Q: The target is the HMA domain-containing protein from Treponema, with this sequence: MEQKIYVAGMTGSEDEQKTAAAVSAVAGVKRCVVNFEKAQVFVDYDENTADIEKTIRDAISSCGFDVLG

The starting antibody Fv, numbered sequentially along each chain, is: VH: EVQLVESGGGLVQPGGSLRLSCAASGFTSGVYMDHWVRQAPGKGLEWVASIFSEIGVTYYADSVKGRFTISADTSKNTAYLQMNSLRAEDTAVYYCARTGYSGGGGGWFQYWGQGTLVTVSS VL: DIQMTQSPSSLSASVGDRVTITCRASQSIHNRLAWYQQKPGKAPKLLIYSASKLASGVPSRFSGSRSGTDFTLTISSLQPEDFATYYCQQGTANSRTFGEGTKVEIK

Computed backbone of the complex, before any changes:
């Protein structure tokens, strides 16, 4: 399942790398692409993993950024 | 050259309503967050509201919740602030501001207009 | 809600002085802090974002730093055009809060 998540606070490639690493470590995430200039986290994940959408959002927040929406 | 221009300020009685506009020009295509920030005469800066038009998400300061509504018309590149139930303490210069992809996707005020004065007085 | 405690409220300095202004956040805001300069009758101007990143067109004498919830704006050598009021601002997802401001005046 693919989702586009908008994220505030990322200001460079270092923030992209940190966010991508945190989201990619979530069980059930297949692929993650982060673009700070578009304020986006693109994620492809297995929707059958319990609470995966909340876990992804929590992973982003733990990096110090804010999930919009 | 990017530009933000506020309009719609003026004198209004307590309990009245006013609608502010912020016209943006010269910005490249992209995702932007639009904001209103106010400054009472001789006082500091106070954030009022923000909108992320891409997904329609809005945020408000506690001091204005339930009275003010931020909106945007992306086809006109314009943000609005509808102010209802105005109080004397709402008297301020109202700035619009914008944050874009070059400013890290929100949270601070990268571009500013010159402000429009709202006076709430009997 | 997140409070930003800014100090001092004002200071007097001479051209060439090193000036420091501090802000403390009431809770962790990570690096989500900006600094602004405002001159009378003008809109604020962004100086620093992400605690320490210099905004486009801002002179390199301006710098920002963070230690935990304490943030510092430094002007390494004050210039005549730097006499203004400075504000810090935190920018988390659901709120933005400014410090009270610091007026930098000519001595």

A: Every structure and every effect on binding described here is predicted by computation, not measured.

Q: What does VH G105A in CDR-H3 do?

A: It gives a predicted gain and becomes the parent. The glycine only grazes target A8, G9, M10 and A39, and the alanine has no lasting contact. Elsewhere, VL R32 gains a hydrogen bond to the backbone of target A8, while VH W108 leaves target T11. Alanine has less backbone freedom than glycine, so it may steady this glycine-rich loop.

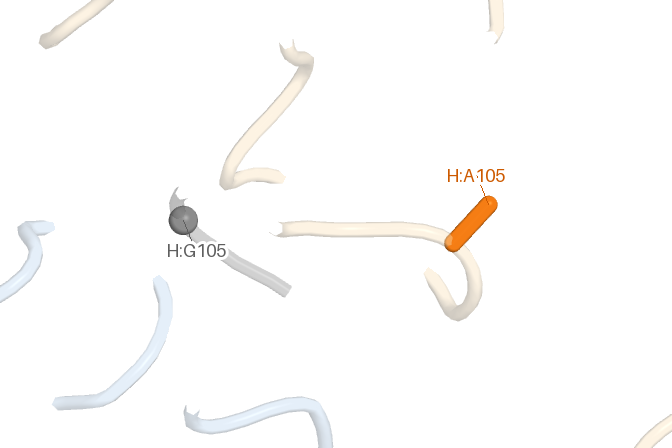
VH G105A, with the old binder laid onto the new pose and no target residue close enough to draw; close-ups show the old side chain gray, the new one orange and target residues blue. Dashes in these pictures mark polar contacts in a single prediction; the text counts only contacts that most of the models share.

Q: How does VL H30R in CDR-L1 fare?

A: It is a poorer predicted binder than the parent. The histidine rests against target G64. Arginine instead hydrogen-bonds to the backbone of target S62, but brings its positive charge near target K18, and VL R32 loses its bond to target A8. Repulsion between like charges probably helps outweigh the new bond.

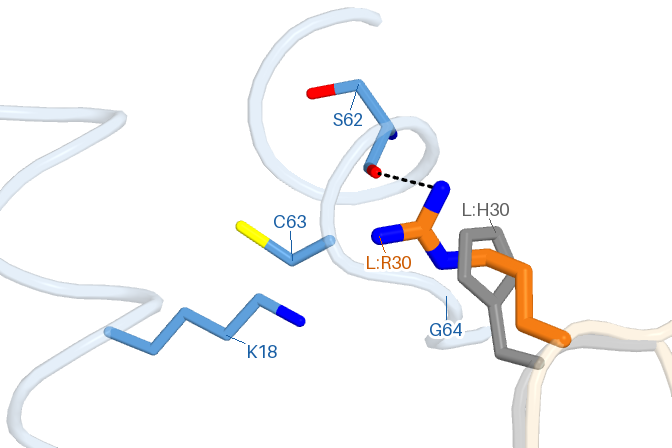
VL H30R with target K18, S62, C63 and G64.

Q: What about VH G103R in CDR-H3?

A: The calculation disfavors it. The glycine brushes target F36 and E37. An arginine might seem a natural partner for that glutamate, but the mutant has no reliable pose, so the cause is uncertain. The loop may need glycine's flexibility or small size here.

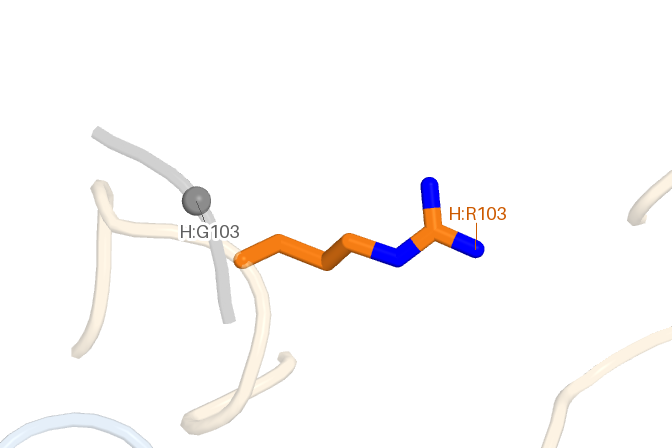
VH G103R, with no target residue close enough to draw.

Q: And VH F52N in CDR-H2?

A: That brings a large predicted loss. The phenylalanine lies against target Y6 and L68, an aromatic and an aliphatic side chain that suit a nonpolar ring. The mutant cannot be placed with confidence, but a small polar amide would likely cover this patch poorly.

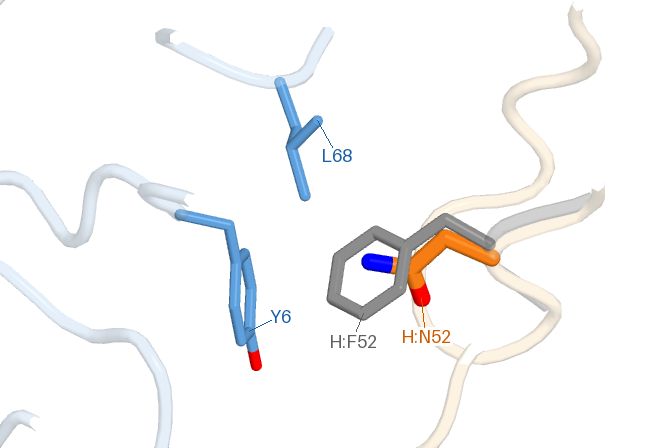
VH F52N laid onto the earlier design's pose, with target Y6 and L68.

Q: What happens with VL R32N in CDR-L1?

A: Predicted binding is essentially unchanged, and the parent stays. Arginine forms a salt bridge with target D66 and a hydrogen bond to the backbone of target A8. Asparagine gives these up and bonds to the backbone of target G64. The salt bridge thus appears replaceable, perhaps because the new bond compensates.

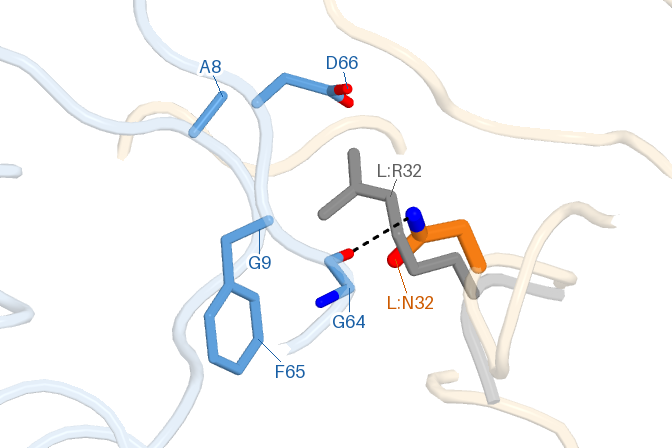
VL R32N with target A8, G9, G64, F65 and D66.

Q: How does VL S50N in CDR-L2 compare?

A: It is predicted to diminish binding sharply. Serine only skims target T11 in the parent, though it hydrogen-bonds to it in the starting design. With no trustworthy pose for the mutant, any explanation is tentative, but the space beside T11 may be too tight for the larger amide.

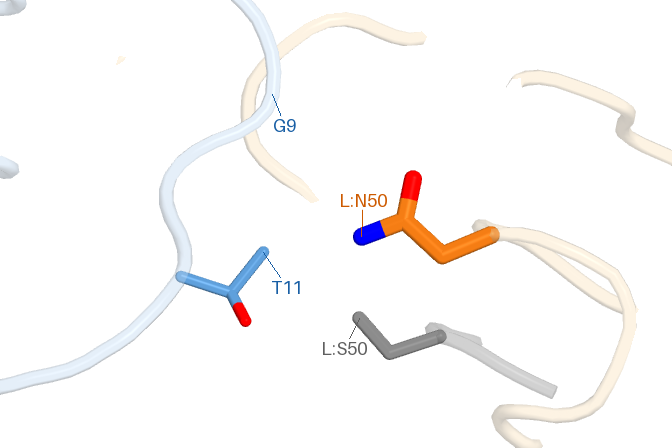
VL S50N with target G9 and T11.

Q: What comes of VL R96A in CDR-L3?

A: The calculation favors it, so it joins VH G105A in the parent. Neither arginine nor alanine is in steady touch with the target, and VL R32 loses its bond to the backbone of target A8, so the contacts do not explain the result. Removing a bulky charged group may let neighboring loops settle differently.

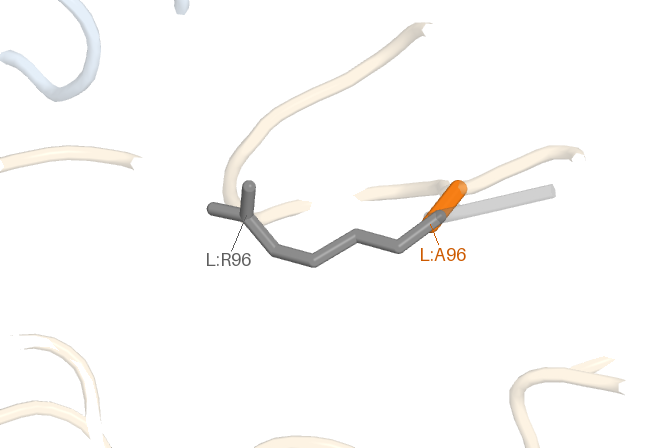
VL R96A, with no target residue close enough to draw.

Q: And VL G91A, in the same loop?

A: This is predicted to stabilize the complex, and it is carried forward. Glycine has a faint contact with target D66, while alanine has no persistent one. The benefit is presumably indirect, possibly a firmer CDR-L3 backbone.

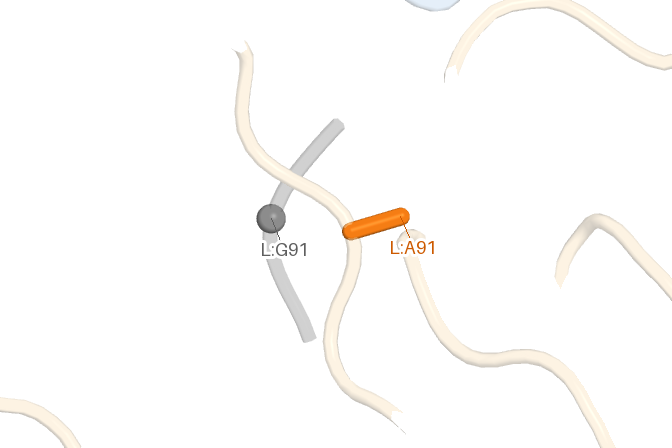
VL G91A, with no target residue close enough to draw.

Q: What is the effect of VH Y101L in CDR-H3?

A: The result is a predicted loss. Tyrosine sits against target A8 and A39, whereas leucine merely brushes those residues and target F36, E37 and L68. A broad, flat ring seems to cover the small alanines better than a shorter, branched chain does.

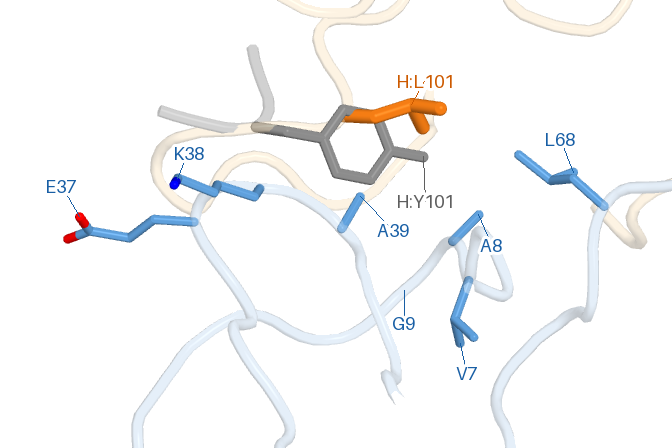
VH Y101L with target V7, A8, G9, E37, K38, A39 and L68.

Q: What about VH Y59L in CDR-H2?

A: It is a much poorer predicted binder. Tyrosine leans on target L68, and leucine keeps no stable hold on the target. Contact with target G69 also passes from VH V57 to VH I55. Being nonpolar is apparently not enough here, and the ring's reach probably matters.

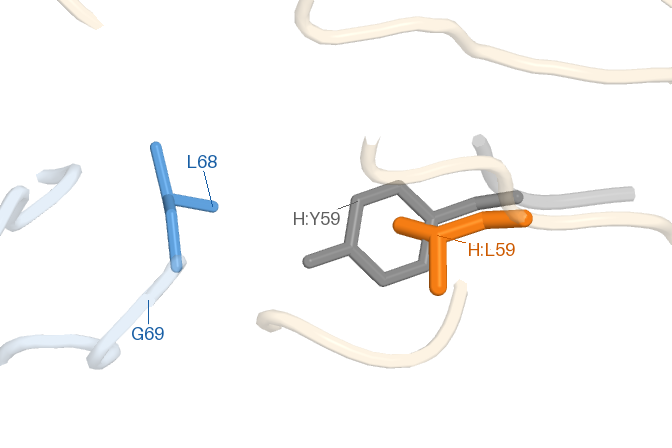
VH Y59L with target L68 and G69.

Q: How does VL R32K in CDR-L1 turn out?

A: It is predicted to boost binding and is kept in the new parent. In the preceding parent, arginine touches target G9, hydrogen-bonds to the backbone of target G64 and pairs with target D66. Lysine keeps the salt bridge and simply rests on G64. Meanwhile VH F52 gains contact with target A39 and VH W108 with target G9, though VH E54 loses its hydrogen bond to target Y6.

Since asparagine roughly matches arginine in an earlier parent, charge alone is an unlikely explanation. Lysine's smaller tip may preserve the ion pair while letting the VH aromatics settle closer.

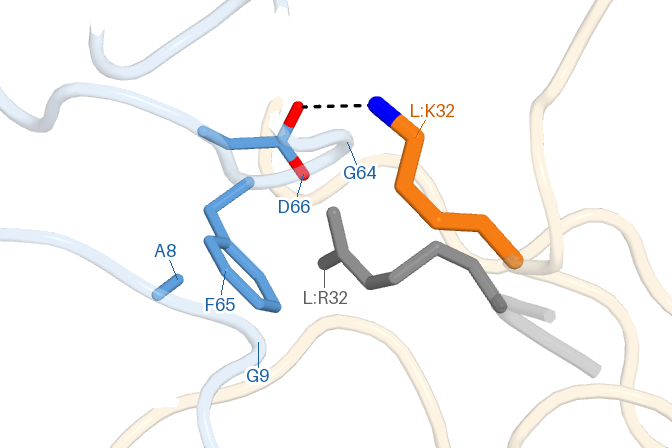
VL R32K with target A8, G9, G64, F65 and D66.

Q: What does VL K53S in CDR-L2 do?

A: It is predicted to destabilize the complex. Lysine donates a hydrogen bond to target T11, and serine makes no sustained contact. Although serine can also donate such a bond, it is probably too short to span the gap.

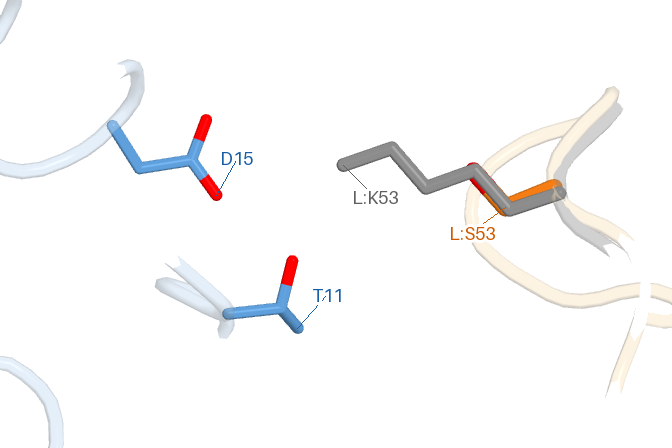
VL K53S with target T11 and D15.

Q: And VH I55L in CDR-H2?

A: The calculation strongly disfavors it. Both isomers lie against target Y6, but the surroundings change: VH V31 leaves target K38, VH F52 leaves target A39, and VH Y59 leaves target L68. VH E54 regains its bond to Y6. Moving the side-chain branch one carbon outward may shift how the loop sits, costing more in packing than that bond returns.

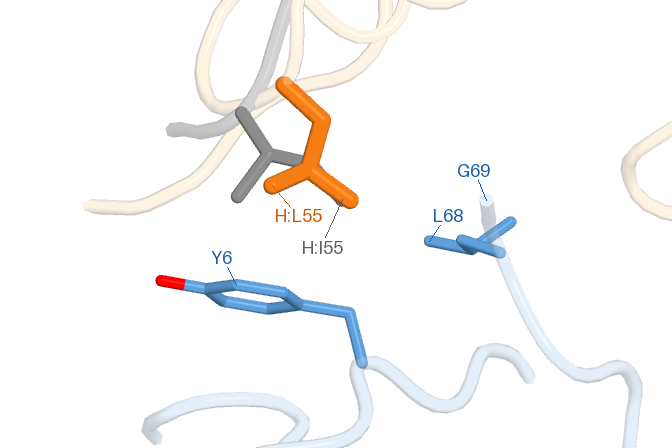
VH I55L with target Y6, L68 and G69.

Q: How does VL A93Y in CDR-L3 fare?

A: A large predicted loss follows. Alanine nestles against target D66 and hydrogen-bonds to it through its own backbone. Tyrosine trades this for contact with target A8 and L68. VH E54 bonds to target Y6 and VH Y101 meets target A8 and A39, but VH F52 loses A39, and the backbone-to-backbone bond that VH A105 makes with target G9 in this parent disappears. The bulky ring likely displaces both CDR3 loops from their backbone bonds.

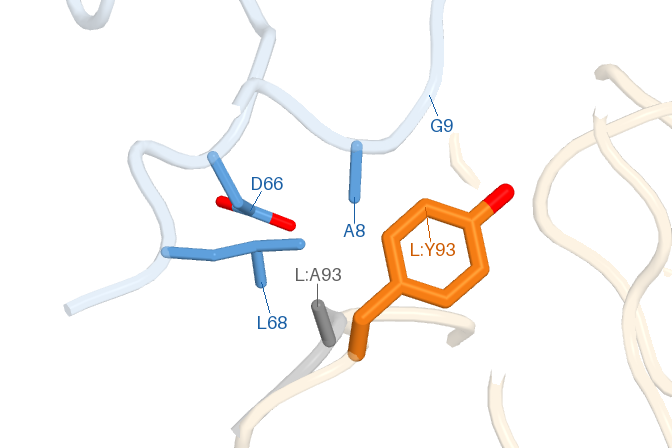
VL A93Y with target A8, G9, D66 and L68.

Q: What happens with VH V57P in CDR-H2?

A: Predicted binding is greatly diminished. Valine and proline both touch target G69, so the contacts offer no explanation. Proline restricts the backbone and lacks an amide hydrogen, either of which could distort the loop.

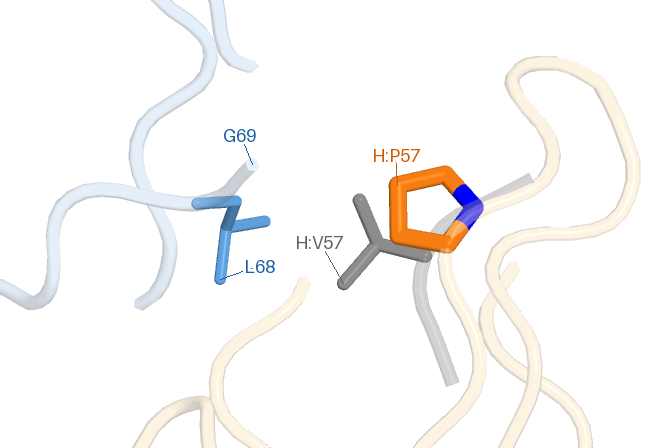
VH V57P with target L68 and G69.

Q: Which design is best overall?

A: The parent carrying VH G105A with VL R32K, G91A and R96A. It is a much better predicted binder than the starting design, and its interface is modelled with confidence. Its sequence is: VH: EVQLVESGGGLVQPGGSLRLSCAASGFTSGVYMDHWVRQAPGKGLEWVASIFSEIGVTYYADSVKGRFTISADTSKNTAYLQMNSLRAEDTAVYYCARTGYSGGAGGWFQYWGQGTLVTVSS VL: DIQMTQSPSSLSASVGDRVTITCRASQSIHNKLAWYQQKPGKAPKLLIYSASKLASGVPSRFSGSRSGTDFTLTISSLQPEDFATYYCQQATANSATFGEGTKVEIK

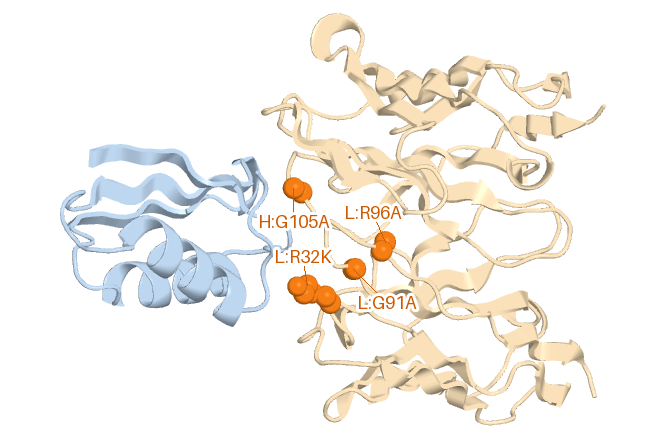
The whole final complex, with the target pale blue, the binder pale orange and side chains that differ from the start as orange spheres.

Q: What does this target want from a binder?

A: The predictions favor well-fitted nonpolar cover for target Y6, A39 and L68: aromatic rings at VH F52 and Y59, and isoleucine at VH 55. VH V57 lies beside them on target G69, and tyrosine is preferred to leucine at VH 101.

Around target G9 and T11, they favor a close approach, with the backbone bond from VH A105, packing from VH W108 and VL Y49, a small serine at VL 50 and a long hydrogen-bond donor at VL K53. Target D66 is best served by lysine at VL 32 and a small VL A93 that bonds through its backbone, with VL H30 resting on nearby target G64. Alanine is favored at VH 105, VL 91 and VL 96, probably through effects on loop shape.

They disfavor positive charge near target K18, added bulk at VH 103, VL 50 or VL 93, smaller replacements for the interface aromatics tested, and proline at VH 57. Even a swap between isomers can carry a large predicted cost when the surrounding packing changes.